Designing a minibinder against a HicA family toxin

How can a small protein complement a surface that mixes greasy side chains, charges of both signs and backbone groups available for hydrogen bonding? That is the problem posed by this site on a type II toxin-antitoxin system HicA family toxin from Sphingobacterium. All structures and binding effects here are computed estimates, still to be confirmed by experiment.

Target: MISITQYNLDKIENLLLDLGYKVRYEKGNFKTGACVIQNTKMIIVNKFSNLEIKINSLISLLREFEVSKEDLDEKQWTFYKTLIKKQEA

Starting 64-residue binder: PYDFEEIVKALLKAVIEENSEKYDEIKEKLEEVLKKAEGRDPEDVLVELIIIMRTFFPDFRYFQ

Computed backbone of the complex, before any changes:
């Protein structure tokens, strides 16, 4: 499990940017999620969520994405694999 | 680079497909965003439209 830090949130954001997603933090009563509209890939994060929820929500989205090794450079691919790895009980 | 009228049309089609009793309320909110879209950052307008949809449909991810 990665540490719950702003540094790691920033790294996850950079990973999502490299996958072609725009990441927006917005206030409101909605669930963090991804969408694709007219060729724009966007993730809208609920700004009211605490840091742990923000990080875990983005990791959950990453687990749902189809990401191939060709989509990312070696450093980002290694980081991606760390994020989606199942935690041992 | 966005056609917001087409986006709203597609979003309302999705509301009909969900068989939502809130169609008129959702339509009013989406059209209000369009009415005020002039001069605004296009991404901000898009975000407002999506947030409206997610308020009524928490798992809204239909546009891929």
């Amino acid at each position: 499990m990665i540490s719950i830090t702003q540094y790691n949130l920033d790294k996850i954001e950079n990973l999502l940017l490299d996958l072609g997603y725009k990441v927006r933090y917005e206030k409101g009563n909605f669930k963090t999620g991804a969408c694709v509209i007219q060729n724009t890939k966007m993730i809208i994060v609920n700004k009211f969520s605490n840091l742990e929820i923000k990080i875990n929500s983005l990791i959950s989205l990453l687990r749902e994405f189809e990401v191939s090794k060709e989509d990312l450079d070696e450093k980002q691919w290694t980081f991606y694999k760390t994020l989606i790895k199942k935690q041992e009980a | 680079p966005y056609d917001f009228e087409e986006i709203v049309k597609a979003l309302l089609k999705a509301v009909i497909e969900e068989n939502s009793e809130k169609y008129d309320e959702i339509k009013e909110k989406l059209e209000e965003v369009l009415k005020k879209a002039e001069g605004r950052d296009p991404e901000d307008v898009l975000v407002e439209l999506i947030i409206i949809m997610r308020t009524f449909f928490p798992d809204f991810r239909y546009f891929q």

Each mutant makes one or two swaps in the parent sequence, meaning the best binder so far. Residues belong to the binder unless marked as the target's.

Problem: Does Y2F/I51M sacrifice predicted binding strength?

Solution: Yes, so the parent sequence stays. F2 still touches target T40 but lacks the hydroxyl to hydrogen-bond with it. M51 keeps isoleucine's contacts with target E26 and F30 and adds target I44. The missing bond may matter, but neither swap is tested alone.

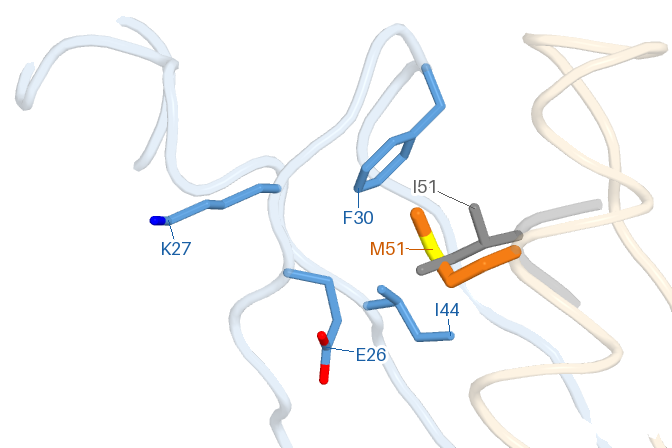
I51M near target E26, F30 and I44, with the old side chain gray, the new one orange and target residues blue. Throughout, dashed lines are the polar contacts of just the one model drawn; the text counts only contacts that most of the models share.

Problem: Determine whether R54Y/F63Y retains, exceeds or falls short of the parent sequence's predicted binding.

Solution: It exceeds it, and both swaps carry forward. Y54, in helix 3, keeps arginine's hydrogen bond to the target A34 backbone, loses that to target G33, and gains packing against target F30 and I44. On the binder's strand, Y63 adds a hydrogen bond to target E64 and contact with target A34 and C35. Either swap could be responsible.

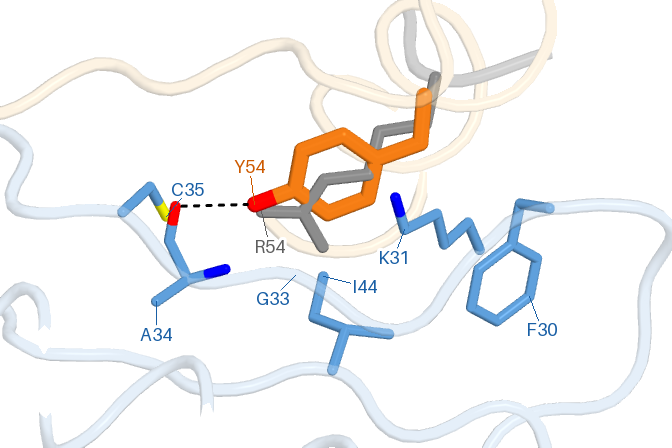
R54Y near target F30, G33, A34 and I44.

Problem: Does E6Q/Y63L leave the target bound more firmly than the parent sequence does?

Solution: No, far less firmly in the prediction. Position 6 only grazes target Q38 either way. L63 keeps contact with target C35 but loses target A34, V36 and E64, which suggests that removing tyrosine does the damage.

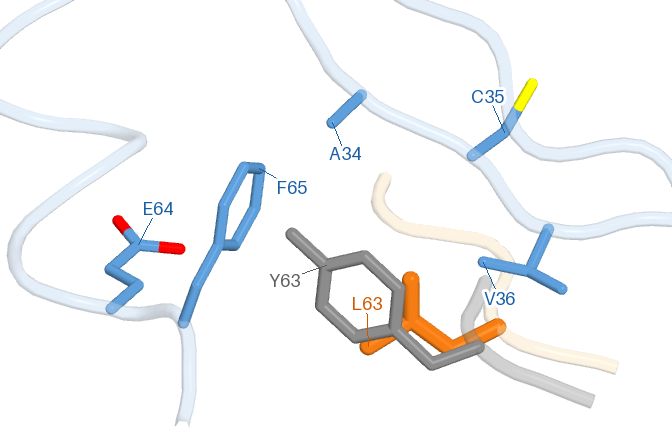
Y63L near target A34, C35, V36 and E64.

Problem: Does L46M sacrifice binding strength?

Solution: Yes, predicted strength drops. L46, in helix 3, rests against target I37 and T40, while methionine trades target T40 for target M42. Branched leucine may fit this spot better.

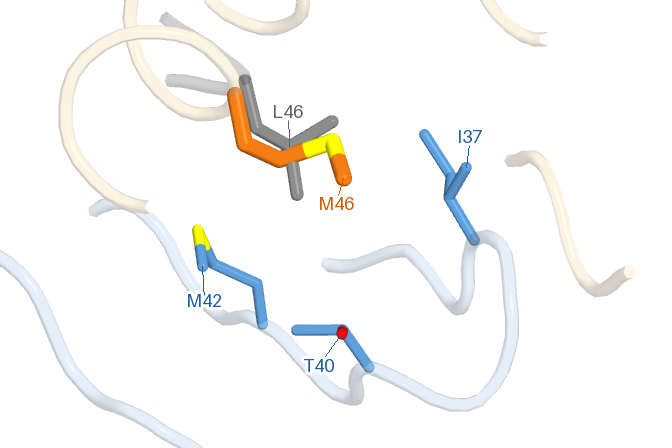
L46M near target I37, T40 and M42.

Problem: Determine whether I26V/P58D retains, exceeds or falls short of the parent sequence's computed binding.

Solution: It exceeds it and becomes the parent sequence. Position 26, in helix 2, makes no lasting target contact. In the loop, D58 touches target K31 less than proline does, and D59 loses its salt bridge to that lysine. These contacts do not explain the gain.

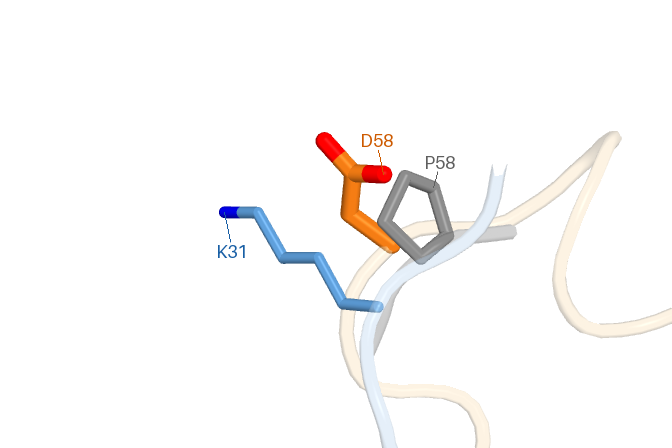
P58D near target K31.

Problem: Would you expect Y54M to hold the target more firmly?

Solution: Yes, the modelled hold is firmer, and M54 is kept. It gives up tyrosine's hydrogen bond to target A34, retains target F30, G33 and I44, and adds target T32. Nearby, F60 gains a backbone hydrogen bond with target A34, and R61 bonds to the target T32 backbone. Flexible methionine may cover the patch while letting its neighbours settle.

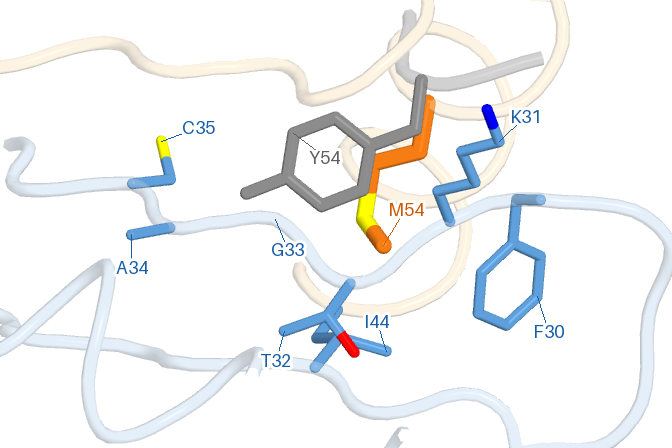
Y54M near target F30, T32, G33 and I44.

Problem: Does I7V/I51D sacrifice predicted strength?

Solution: Yes, a great deal. V7 preserves contact with target I37 and Q38. D51, however, loses isoleucine's packing on target E26, F30 and I44 and puts a negative charge beside that glutamate. Repulsion and lost packing are the likely causes.

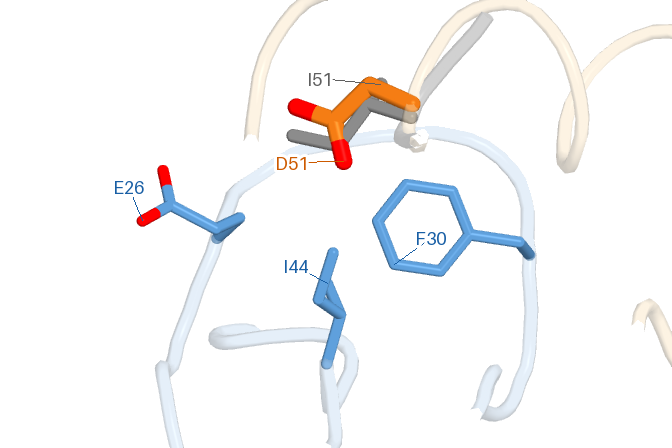
I51D near target E26, F30 and I44.

Problem: Decide whether D44I/R61M matches, exceeds or falls short of the parent sequence's modelled binding.

Solution: It falls far short. Two salt bridges disappear, from D44 to target R24 and from R61 to target E64. M61 still lies against target L61 and E64, but the hydrogen bond to target T32 goes, as does Y63's to target E64. Nonpolar replacements seem unable to compensate, though each swap's share is unknown.

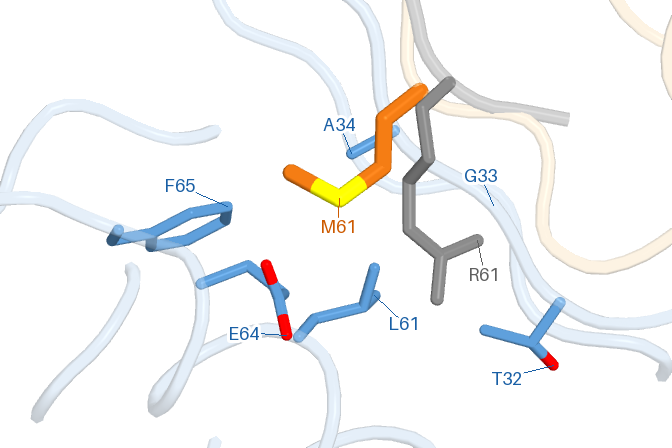
R61M near target T32, L61, E64 and F65.

Problem: Is the target bound more firmly with Y63R?

Solution: No, less firmly by prediction. Tyrosine contacts target A34, V36 and F65 and hydrogen-bonds to target E64. Arginine keeps only target V36 and, despite its charge, forms no salt bridge with the glutamate. Ring shape and hydroxyl placement appear to matter more than charge.

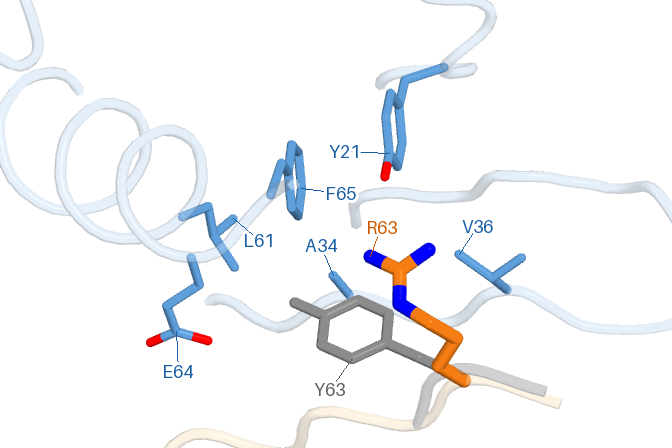
Y63R near target A34, V36, E64 and F65.

Problem: Does I51K/R61G sacrifice binding strength?

Solution: Yes, the computed loss is large. K51 forms a salt bridge with target E26 but leaves target I44. G61 makes backbone hydrogen bonds with target A34 and V36 but has no side chain for target L61 and E64. The binder also shifts position, and Y2 and D3 lose their hydrogen bonds. The new salt bridge apparently cannot offset all this, although K51 alone is untested.

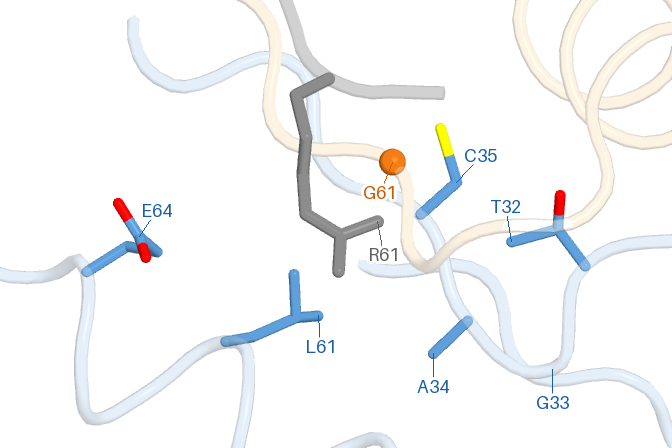
R61G near target T32, A34, L61 and E64.

Problem: Determine whether I7W retains, exceeds or falls short of the parent sequence's predicted binding.

Solution: It falls far short. Tryptophan, in helix 1, still touches target I37 and Q38, but Y2 leaves target T40 and Q64 leaves target I37. The bulky ring probably displaces neighbouring parts of the binder.

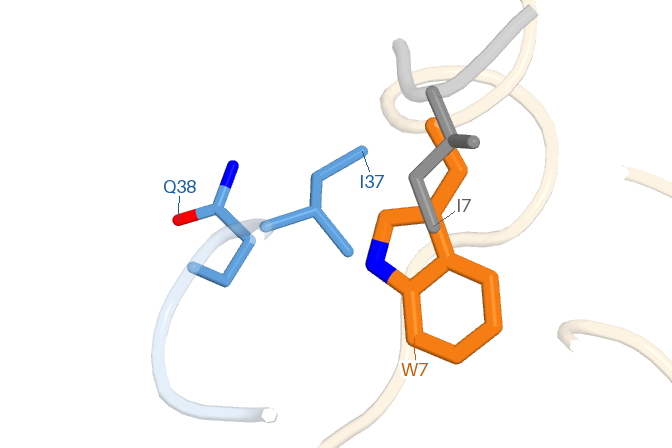
I7W near target I37 and Q38.

Problem: Does D59S give a firmer hold on the target?

Solution: No, the predicted hold is weaker. Both loop residues only brush target K31 and T32, so local contacts offer no explanation. The effect may be indirect, since Y63 loses its hydrogen bond to target E64, and I50 and Y62 lose some packing.

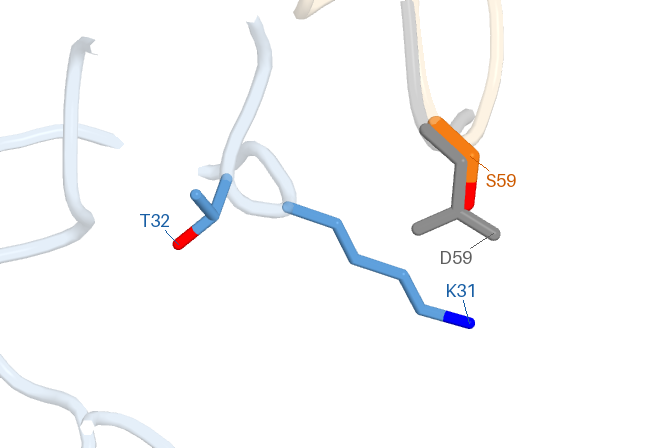
D59S near target K31 and T32.

Problem: Does D3T/D44S sacrifice computed strength?

Solution: Yes, heavily. The backbone hydrogen bond between D3 and target Q38 vanishes, as does D44's salt bridge to target R24, and neither replacement finds a stable partner. Y2 also leaves target T40. Both mutants lacking D44 fare badly, which implicates its salt bridge without isolating it.

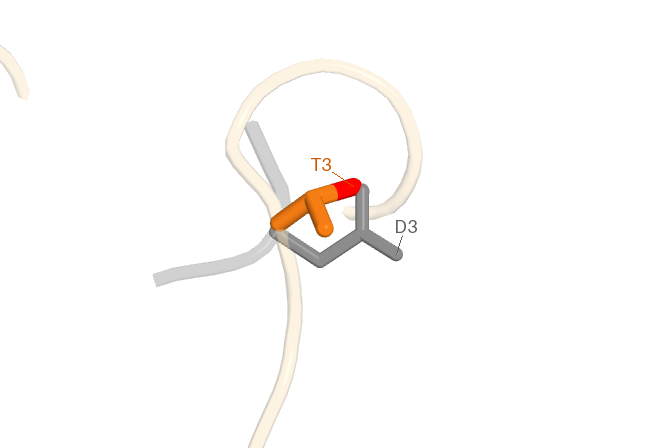
D3T, with the old binder overlaid on the new pose and no target residue close enough to draw.

Problem: Work out whether Y62F retains, exceeds or falls short of the parent sequence's expected binding.

Solution: It roughly retains it, and Y62 stays. Phenylalanine loses contact with target C35 but keeps target I37 and the backbone hydrogen bonds with target A34 and V36. This strand position seems to have little need of a hydroxyl.

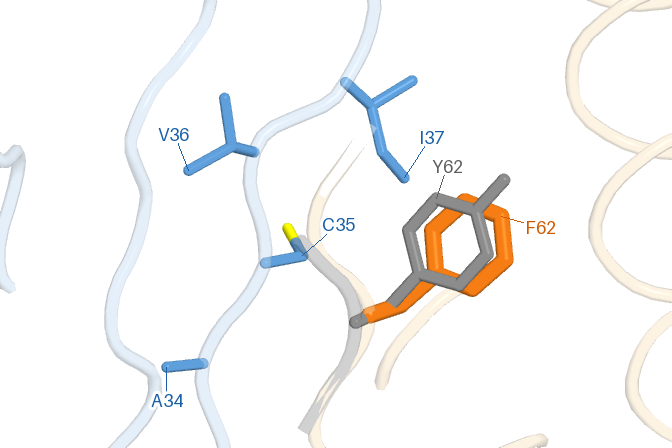
Y62F near target A34, C35, V36 and I37.

Problem: Does E21K leave the target more firmly bound?

Solution: No, about as firmly in the prediction, so the parent sequence stands. Neither residue at this helix 2 position engages the target steadily, which probably explains why reversing the charge matters little.

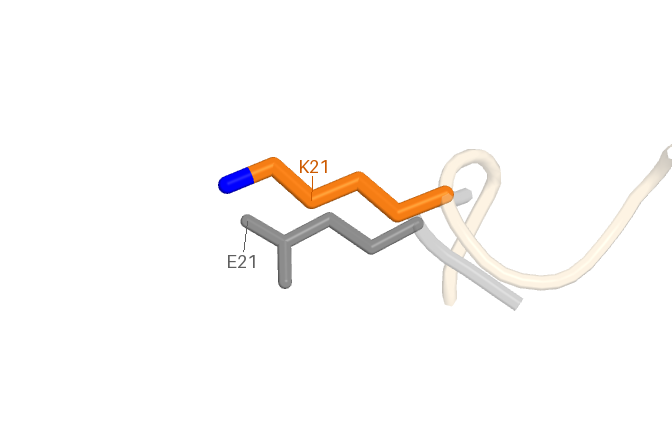
E21K, with no target residue close enough to draw.

Problem: Does E6R/V47F sacrifice binding strength?

Solution: Yes, predicted strength falls sharply. Position 6 again only skims target Q38. F47 keeps valine's contacts with target R24, M42 and I44 but loses target E26, while E43's salt bridge to target R24 and Y63's hydrogen bond to target E64 break. The ring may crowd helix 3's interface, though a cost from replacing E6 cannot be excluded.

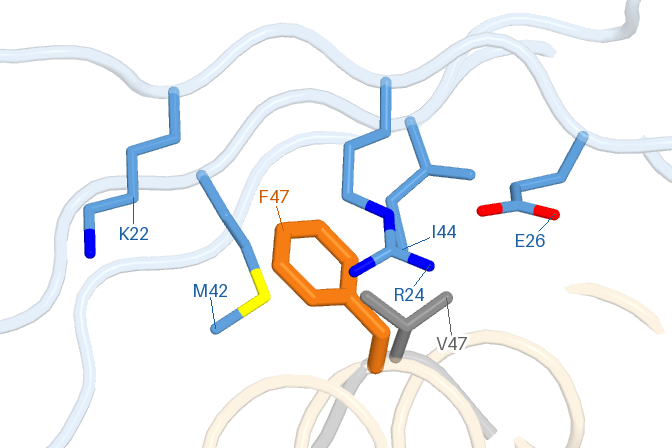
V47F near target R24, E26, M42 and I44.

The best design carries I26V/R54M/P58D/F63Y relative to the start. It is predicted to bind far better, with a confidently modelled interface.

Final sequence: PYDFEEIVKALLKAVIEENSEKYDEVKEKLEEVLKKAEGRDPEDVLVELIIIMMTFFDDFRYYQ

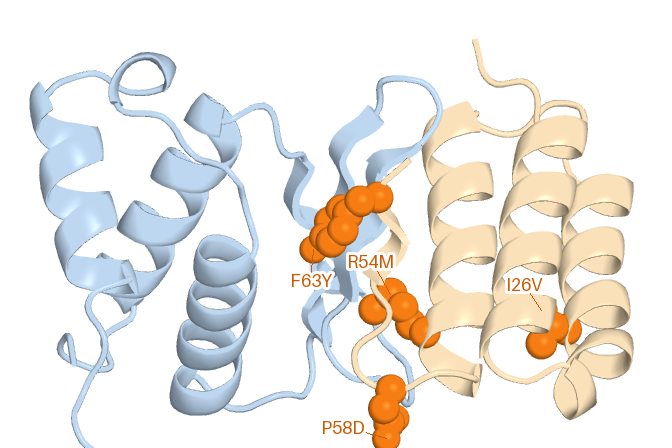
The final complex, with the target pale blue, the binder pale orange and side chains that differ from the start as orange spheres.

Against this target, the predictions favor moderately sized nonpolar side chains along helix 3. L46, V47, I50, I51 and M54 cover the surface around target F30, C35, T40, M42 and I44, flanked by acidic E43 and D44 at the basic patch of target K22 and R24. Y2, D3 and a compact I7 hold the region around target I37, Q38 and T40.

They also favor backbone pairing of F60, Y62 and Q64 with target A34 and V36, with arginine at 61 and tyrosine at 63 both engaging target E64. Position 62 accepts either tyrosine or phenylalanine. The predictions argue against tryptophan at 7, methionine at 46, serine at 59, and leucine or arginine at 63. On the weaker evidence of paired swaps, they also discourage bulk at 47, charge at 51 and removal of the salt bridges at 44 and 61.